User: The target is pre-mRNA-splicing factor CEF1: MRVDNVVQNTEDEVLKAAIAKYGKNQWARISSLLVRKTPKQCKARWYEWLDPSIKKTEWSKTEDEKLLHLAKLMPTQWRTIAPIVGRTATQCLERYQKLLDEAEAKENEELGLAGPGDEAGPSADDVRRLRPGGDRP

The starting design is an 82-residue minibinder: SDLVEQLARSPRAFSAFTKYLQRVAKEALESGDDESPDAQAAFRLQRGMAEAKRAGGEAARLEFARRNRETVQRFLERFLRQ

Backbone model:
């Protein structure tokens, strides 16, 4: 049977149904219906992902410019930046990083530093290999 | 050299740790824990790593790691416990 799929879909569906029933002001009541979420996590899940009003379209040039400007004025203050841009805090964080990565890649290309693409990309194993066998004598 | 400096000397490990910090930051925002000292430290490291990467070279990464040694060590140890 599809137990694993049902569990994942059920949690978001229970959350949405609970919000429809109790509104957005009873997060303690709502969280009591879920196994793995605190009231804070339920609220965050709604406002960051489940709310139908969340914009999921491609970022416009105007949005990108505004994001870059605000990130310079208010470093790390994603909760404050988000409503001004009209995206969620997580969307702003991810977009900002993507824009920085793209700018770096373009600059490297212009300087002739761009290669044919990375081999298998960086992974957790690259960090685990730093773990010295000599942490203990 | 120590773990923090080894991170800075490995471009692949530095990039992988950047991705880990991005995940930590995203999870904090999605869970509503973004104002915690832990999340704020992750946001600051994420910014500093991006700045070090843009400055380029091993020297910039080492300077970043040394200036932020305690915080980098803490997140590295957390990552390695997983």

Where does it sit on the target?

Advisor: Every structure and outcome here is computed, and none is measured. The binder's helix 2 runs along the target from D126 and P122 to L93 and A89, with salt bridges from binder R12 to target D126 and binder K26 to target E94. The following loop pairs acidic side chains with target K40 and R79. Helix 3 meets target P75, T76, W78 and E104, while helices 1 and 4 cover the hydrophobic patch around target V127 and L130.

User: What does F17L/Q22F do in the first round?

Advisor: It is predicted to be beneficial, and both changes carry forward. In helix 2, binder Q22 rests only against target Q97, whereas phenylalanine also covers L93 and E94. Binder F17 just grazes target V127, and leucine makes no lasting contact. The ring's added packing is the likelier cause, though neither change is tested alone.

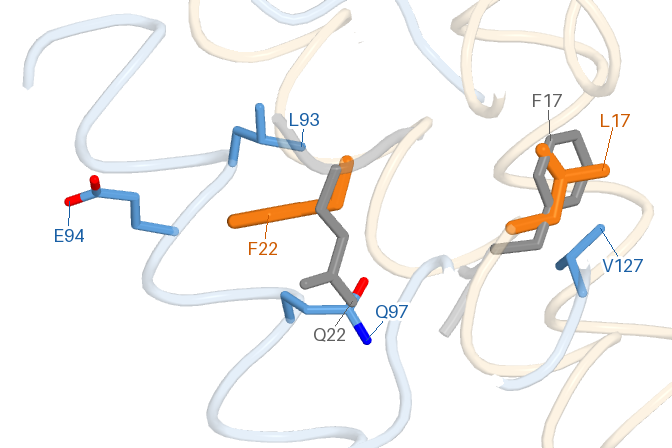
Q22F and F17L are shown with target L93, E94, Q97 and V127, with old side chains gray, new ones orange and target residues blue. Throughout, dashed lines are the polar contacts of just the one model drawn; the discussion ignores those that don't recur across predictions.

User: And L29I/K53R on top of that?

Advisor: It ranks worse than the best design so far. Binder L29, late in helix 2, sits against target W78, A89 and L93. Isoleucine keeps these and adds E48, but loses a backbone hydrogen bond to target R79. In helix 3, arginine touches target E104 without lysine's salt bridge. Either loss could matter.

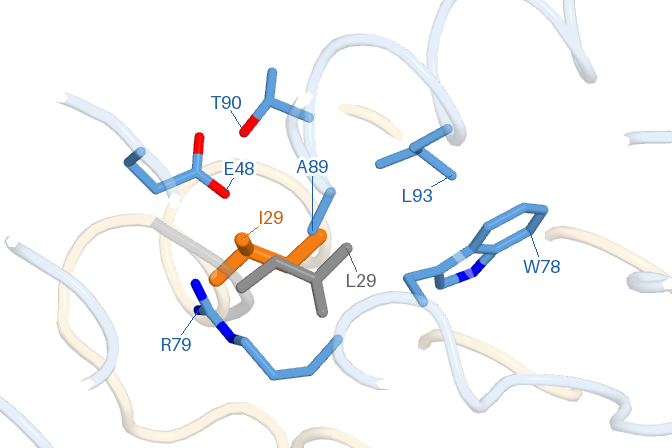
L29I is shown with target E48, W78, R79, A89, T90 and L93.

User: What about F22T/L29S/L76P?

Advisor: Predicted binding is much weaker, and the binder cannot be placed reliably enough to read its contacts. Small polar residues replace both hydrophobic side chains around target L93, and proline may disrupt helix 4 where binder L76 meets target V127.

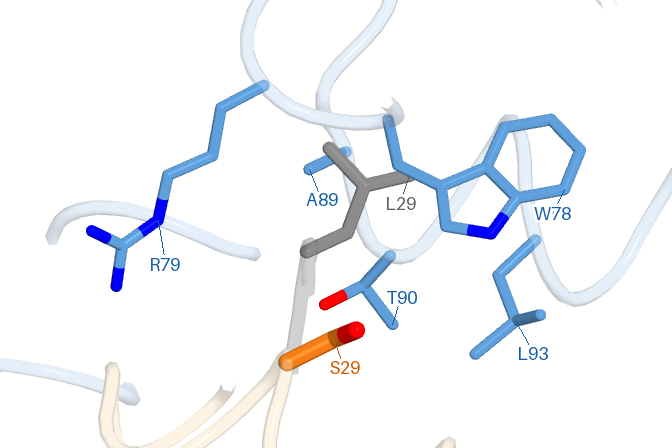
L29S is shown with target W78, R79, A89, T90 and L93.

User: How does S15R/K53L fare?

Advisor: It is predicted to be neutral, so it is not kept. Binder R15 retains serine's contact with target P122 and forms a salt bridge to target E104, just as position 53 gives up its own. One bridge may substitute for the other.

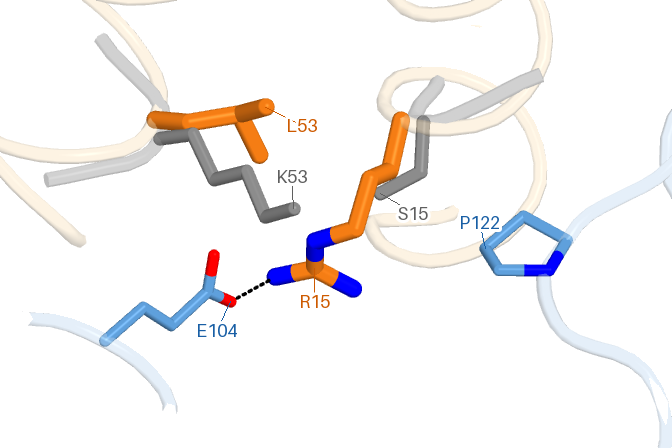
S15R and K53L are shown with target E104 and P122.

User: What happens with F43L/F79A?

Advisor: The ranking hardly moves. Leucine at binder 43 lies against target T76, as phenylalanine does. Alanine at binder 79 gives up helix 4's packing on target A124 and V127, and other contacts with V127 and L130 fade. The contacts do not explain why this costs so little.

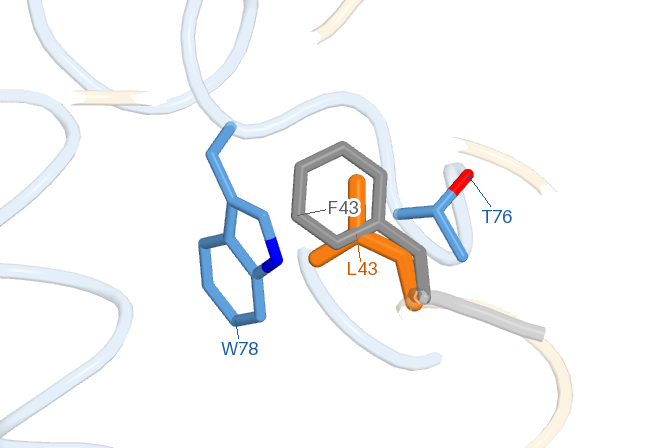
F43L is shown with target T76 and W78.

User: Next, F22W/K26E?

Advisor: Predicted affinity decreases. Binder W22 keeps target L93 and Q97 and hydrogen-bonds to the latter, but loses E94. At binder 26, glutamate replaces a salt bridge to target E94 with two negative charges side by side. Repulsion is a plausible cause, though the larger ring may contribute.

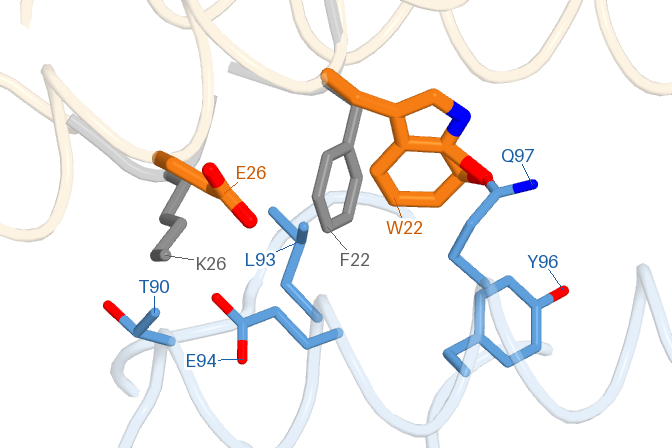
F22W and K26E are shown with target T90, L93, E94, Y96 and Q97.

User: And F22Y/D34E?

Advisor: This pair is inferior by the score. Binder Y22 covers the same target L93, E94 and Q97 as phenylalanine, and E34 in the binder's loop preserves the salt bridge to target R79. The contacts leave the drop unexplained.

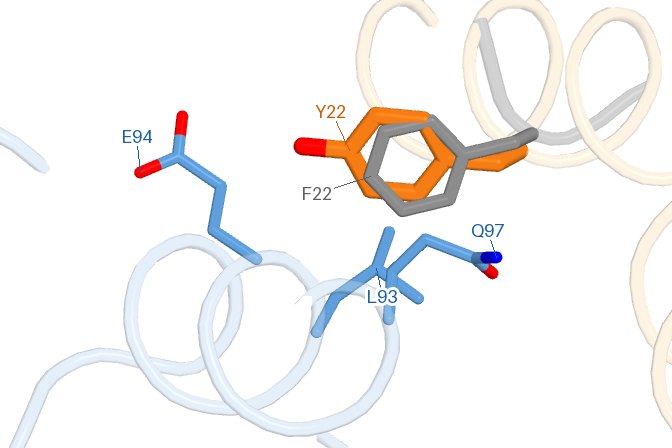
F22Y is shown with target L93, E94 and Q97.

User: What does R12M/D34N do?

Advisor: It is predicted to be deleterious. Binder M12, early in helix 2, lies along target G121, P122 and D126 but cannot form arginine's salt bridge to D126. Binder N34 likewise touches target R79 without a charge to pair with it. Packing apparently does not make up for the lost charges.

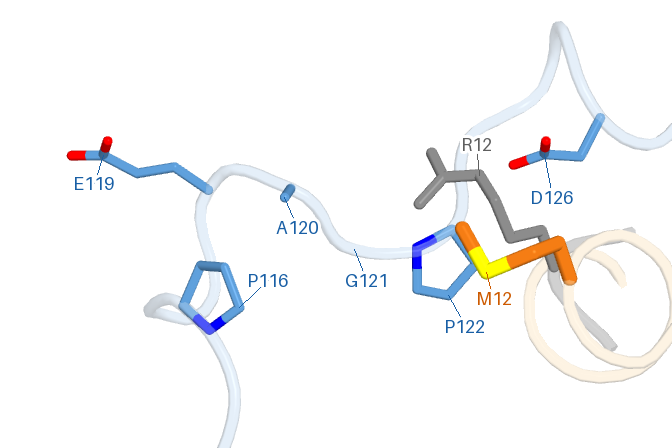
R12M is shown with target P116, E119, A120, G121, P122 and D126.

User: How about A25L/G32W?

Advisor: The design ranks worse. Binder 25 only brushes target L93 with either side chain. In the loop, tryptophan turns glycine's faint contacts into packing against target K43, A44, Y47, E48 and R79, with hydrogen bonds to K40 and E48. The added contacts do not account for the result; perhaps the loop needs glycine's flexibility, or leucine crowds the helix.

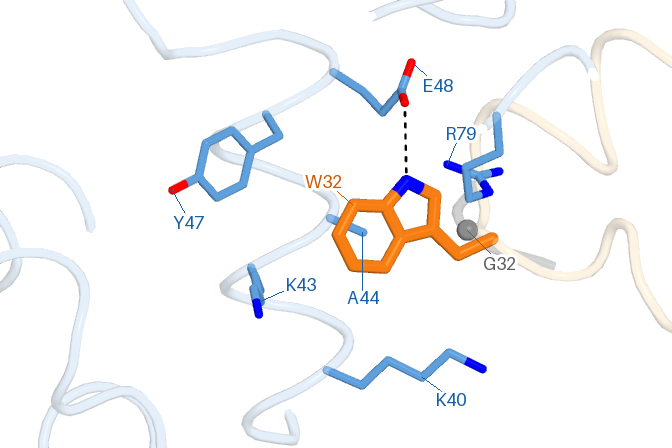
G32W is shown with target K40, K43, A44, Y47, E48 and R79.

User: What comes of E30T/D34Q/F43H?

Advisor: Predicted affinity decreases sharply. Binder T30 removes a negative charge near target E94 but loosens contact with T90. Binder Q34 loses the salt bridge to target R79. Binder H43 keeps target T76 and hydrogen-bonds to W78, yet makes this contact more polar. Any of these may contribute.

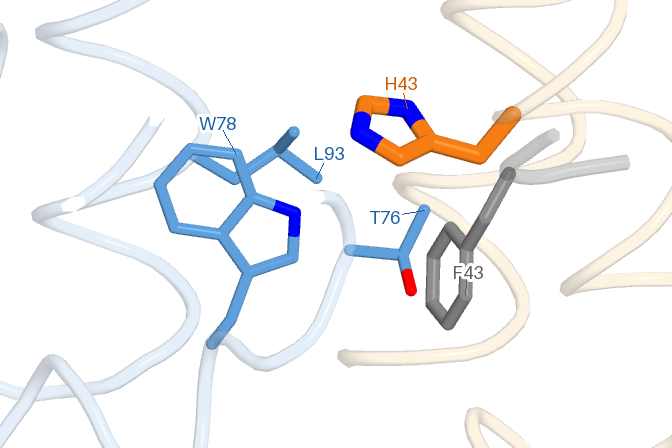
F43H is shown with target T76, W78 and L93.

User: And Q6R/K53M/L80I?

Advisor: Predicted binding is about the same. In helix 1, binder R6 keeps target L130, adding backbone hydrogen bonds to L130 and R131 and a salt bridge to D135. Binder M53 loses the bridge to target E104, while I80 stays on target V127 and trades R128 for R131. Gains and losses may cancel.

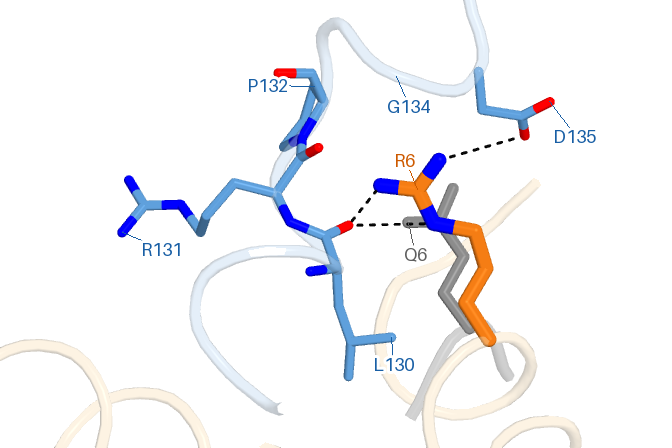
Q6R is shown with target L130, R131, P132, G134 and D135.

User: What about F22R/S31D?

Advisor: It ranks about level with the best design so far. Binder R22 leaves target L93 and E94, keeps Q97 and forms a salt bridge to D101. Binder D31 adds a hydrogen bond to target Q41, which serine only touches. These polar contacts may compensate for the missing ring.

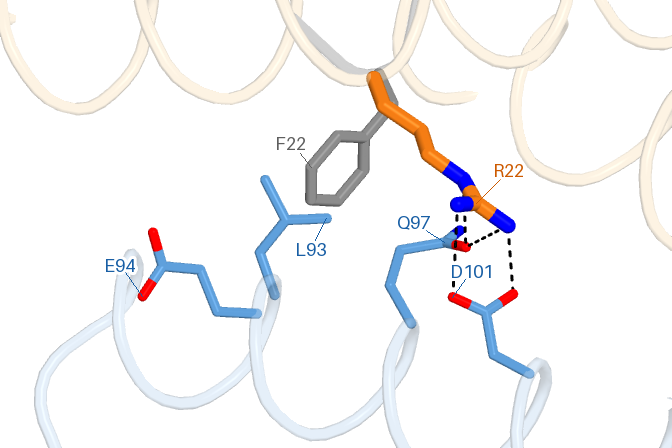
F22R is shown with target L93, E94, Q97 and D101.

User: How does Q6A/S15Q/Q46I do?

Advisor: It is superior by the score and becomes the best design so far. Binder A6 still touches target L130, and Q15 reaches beyond serine to hydrogen-bond with target D101. In helix 3, binder I46 exchanges a hydrogen bond to target Q97 for packing on Y96, which binder F22 now also meets. Binder R12 gains a salt bridge to target D118, while binder K26 loses its bridge to E94. Hydrophobic cover for Y96 may help, but the changes share the credit.

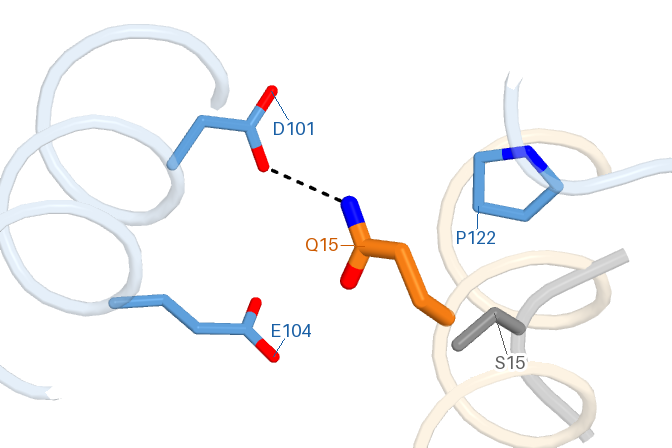
S15Q is shown with target D101, E104 and P122.

User: Then A16Y/L29V?

Advisor: The predicted effect is neutral. Binder Y16 extends alanine's contact with target P122 and S123 to A124 and V127. The shorter V29 keeps target A89 and gains E48, but loses W78, L93 and the bond to R79. The extra packing may offset that retreat.

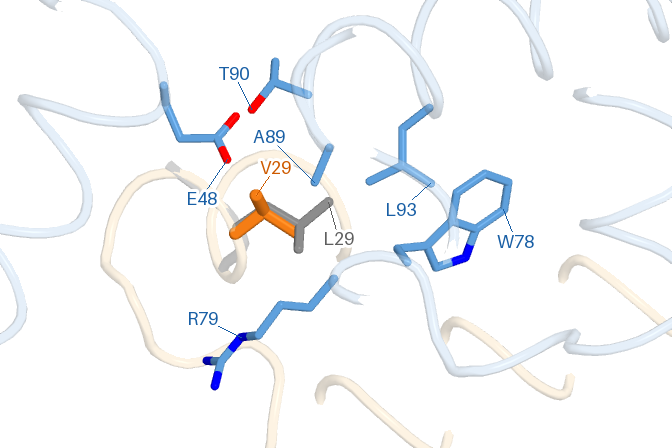
L29V is shown with target E48, W78, R79, A89, T90 and L93.

User: And K19F/F43I?

Advisor: Predicted binding is weaker. Binder F19 settles on target P122, which lysine only skims, and I43 keeps target T76 and W78. Elsewhere, binder F22 loses target L100, K26 loses L93 and L29 loses W78. Looser packing along helix 2 may outweigh the return of the salt bridge to target E94.

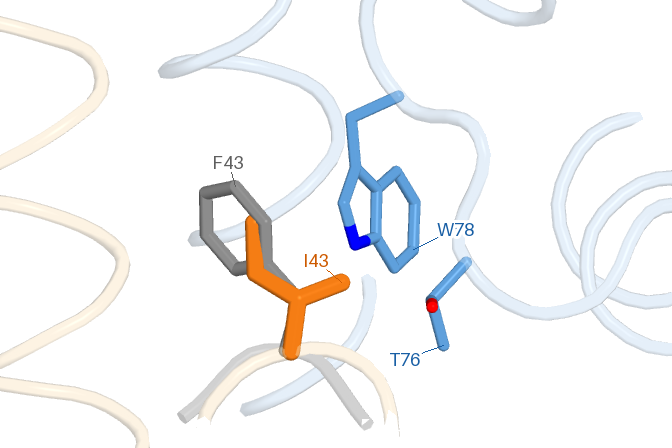
F43I is shown with target T76 and W78.

User: What does A6R/F22Q/L29I give?

Advisor: It ranks far worse. Binder R6 adds target P132 and a backbone hydrogen bond to L130, while I29 trades target W78 and R79 for E48 and T90. Binder Q22 keeps only target Q97, giving up L93, Y96 and L100. Uncovering that hydrophobic surface is the likeliest cost, although binder R12 and Q15 also lose polar contacts.

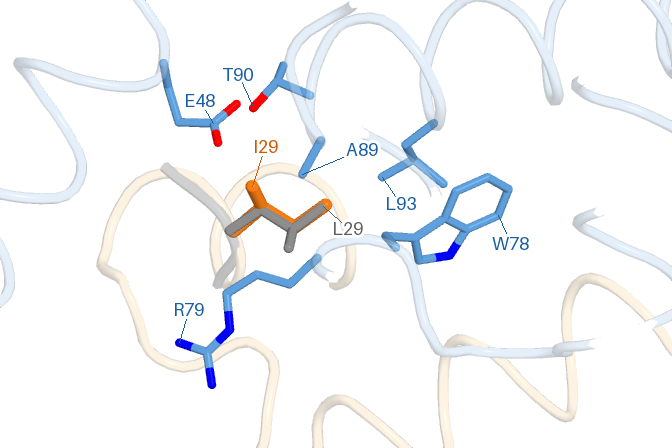
L29I is shown with target E48, W78, R79, A89, T90 and L93.

User: What about F22Q/K26L?

Advisor: It is predicted to be strongly deleterious. Binder Q22 again touches only target Q97. Binder L26 stays against target L93 and E94 but cannot make lysine's hydrogen bond to Q97. F22Q is common to this round and the previous one, which strengthens the case for the ring without isolating it.

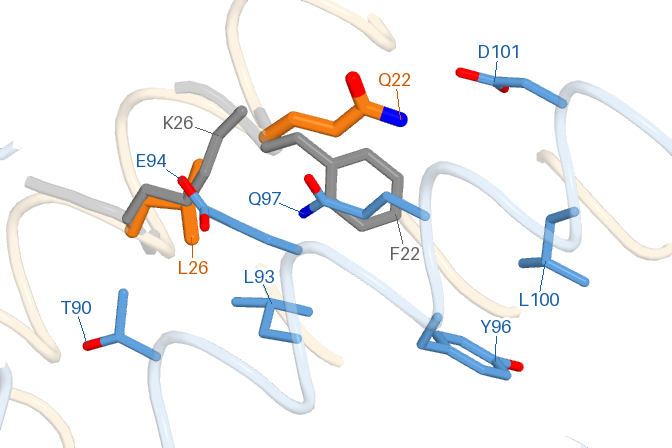
K26L and F22Q are shown with target T90, L93, E94, Y96, Q97, L100 and D101.

User: And A25G/L29I?

Advisor: Predicted affinity increases, and both changes are kept. Binder G25, like alanine, hardly reaches target L93. Binder I29 holds target A89 and L93, again exchanging W78 and R79 for E48 and T90, and binder Q40 gains a hydrogen bond to the backbone of target T76. L29I also appears in designs that rank worse, so context seems to matter. Glycine one turn away may let the branched side chain settle, but the contacts do not show this.

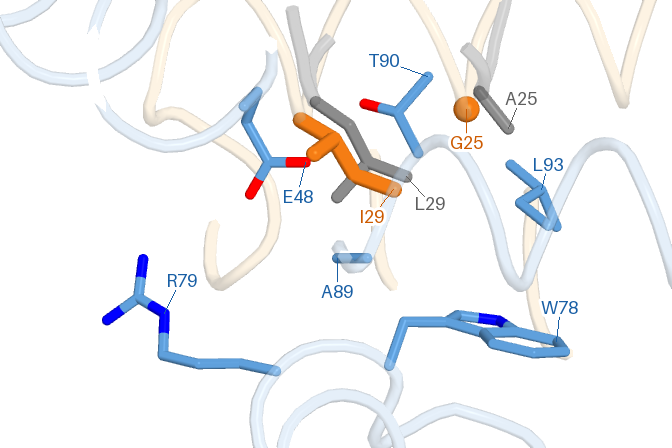
L29I and A25G are shown with target E48, W78, R79, A89, T90 and L93.

User: Which design is best overall?

Advisor: The one carrying Q6A/S15Q/F17L/Q22F/A25G/L29I/Q46I ranks far better than the start and has a confidently predicted interface: SDLVEALARSPRAFQALTKYLFRVGKEAIESGDDESPDAQAAFRLIRGMAEAKRAGGEAARLEFARRNRETVQRFLERFLRQ

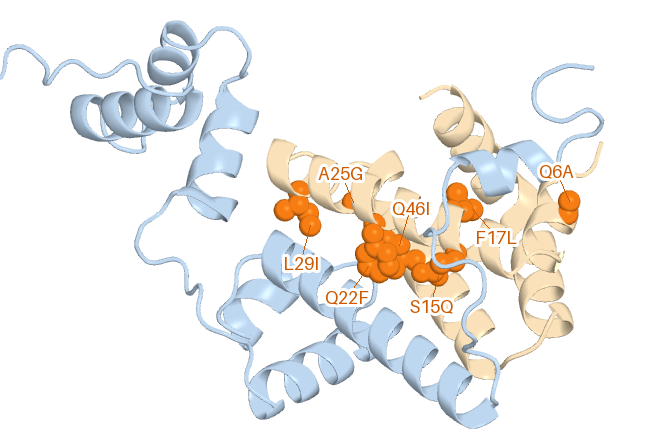
The final complex is shown with the target pale blue, the binder pale orange and side chains that differ from the start as orange spheres.

User: So what does this target want from a binder?

Advisor: With the caution that every round combines changes, the predictions favor hydrophobic packing around target L93, flanked by complementary charges. Phenylalanine at binder 22 covers target L93, Y96 and Q97, with arginine a possible alternative that reaches D101. Binder 29 suits an aliphatic side chain against target A89 and L93: leucine, or isoleucine alongside G25. Phenylalanine or leucine at binder 43 suits target T76.

Among polar positions, they favor binder R12 against target D118 and D126, Q15 against D101, K26 beside E94 and Q97, and D34 against R79. The salt bridge from binder 53 and the large side chain at 79 appear more dispensable, and binder 6 tolerates several residues.

Changes to avoid, judging by the combinations that rank worse, include glutamine or threonine at binder 22, serine at 29, an acid at 26, loss of charge at 12 or 34, and proline in helix 4. Larger rings at 22 and tryptophan at 32 bring no predicted gain in the pairings tried.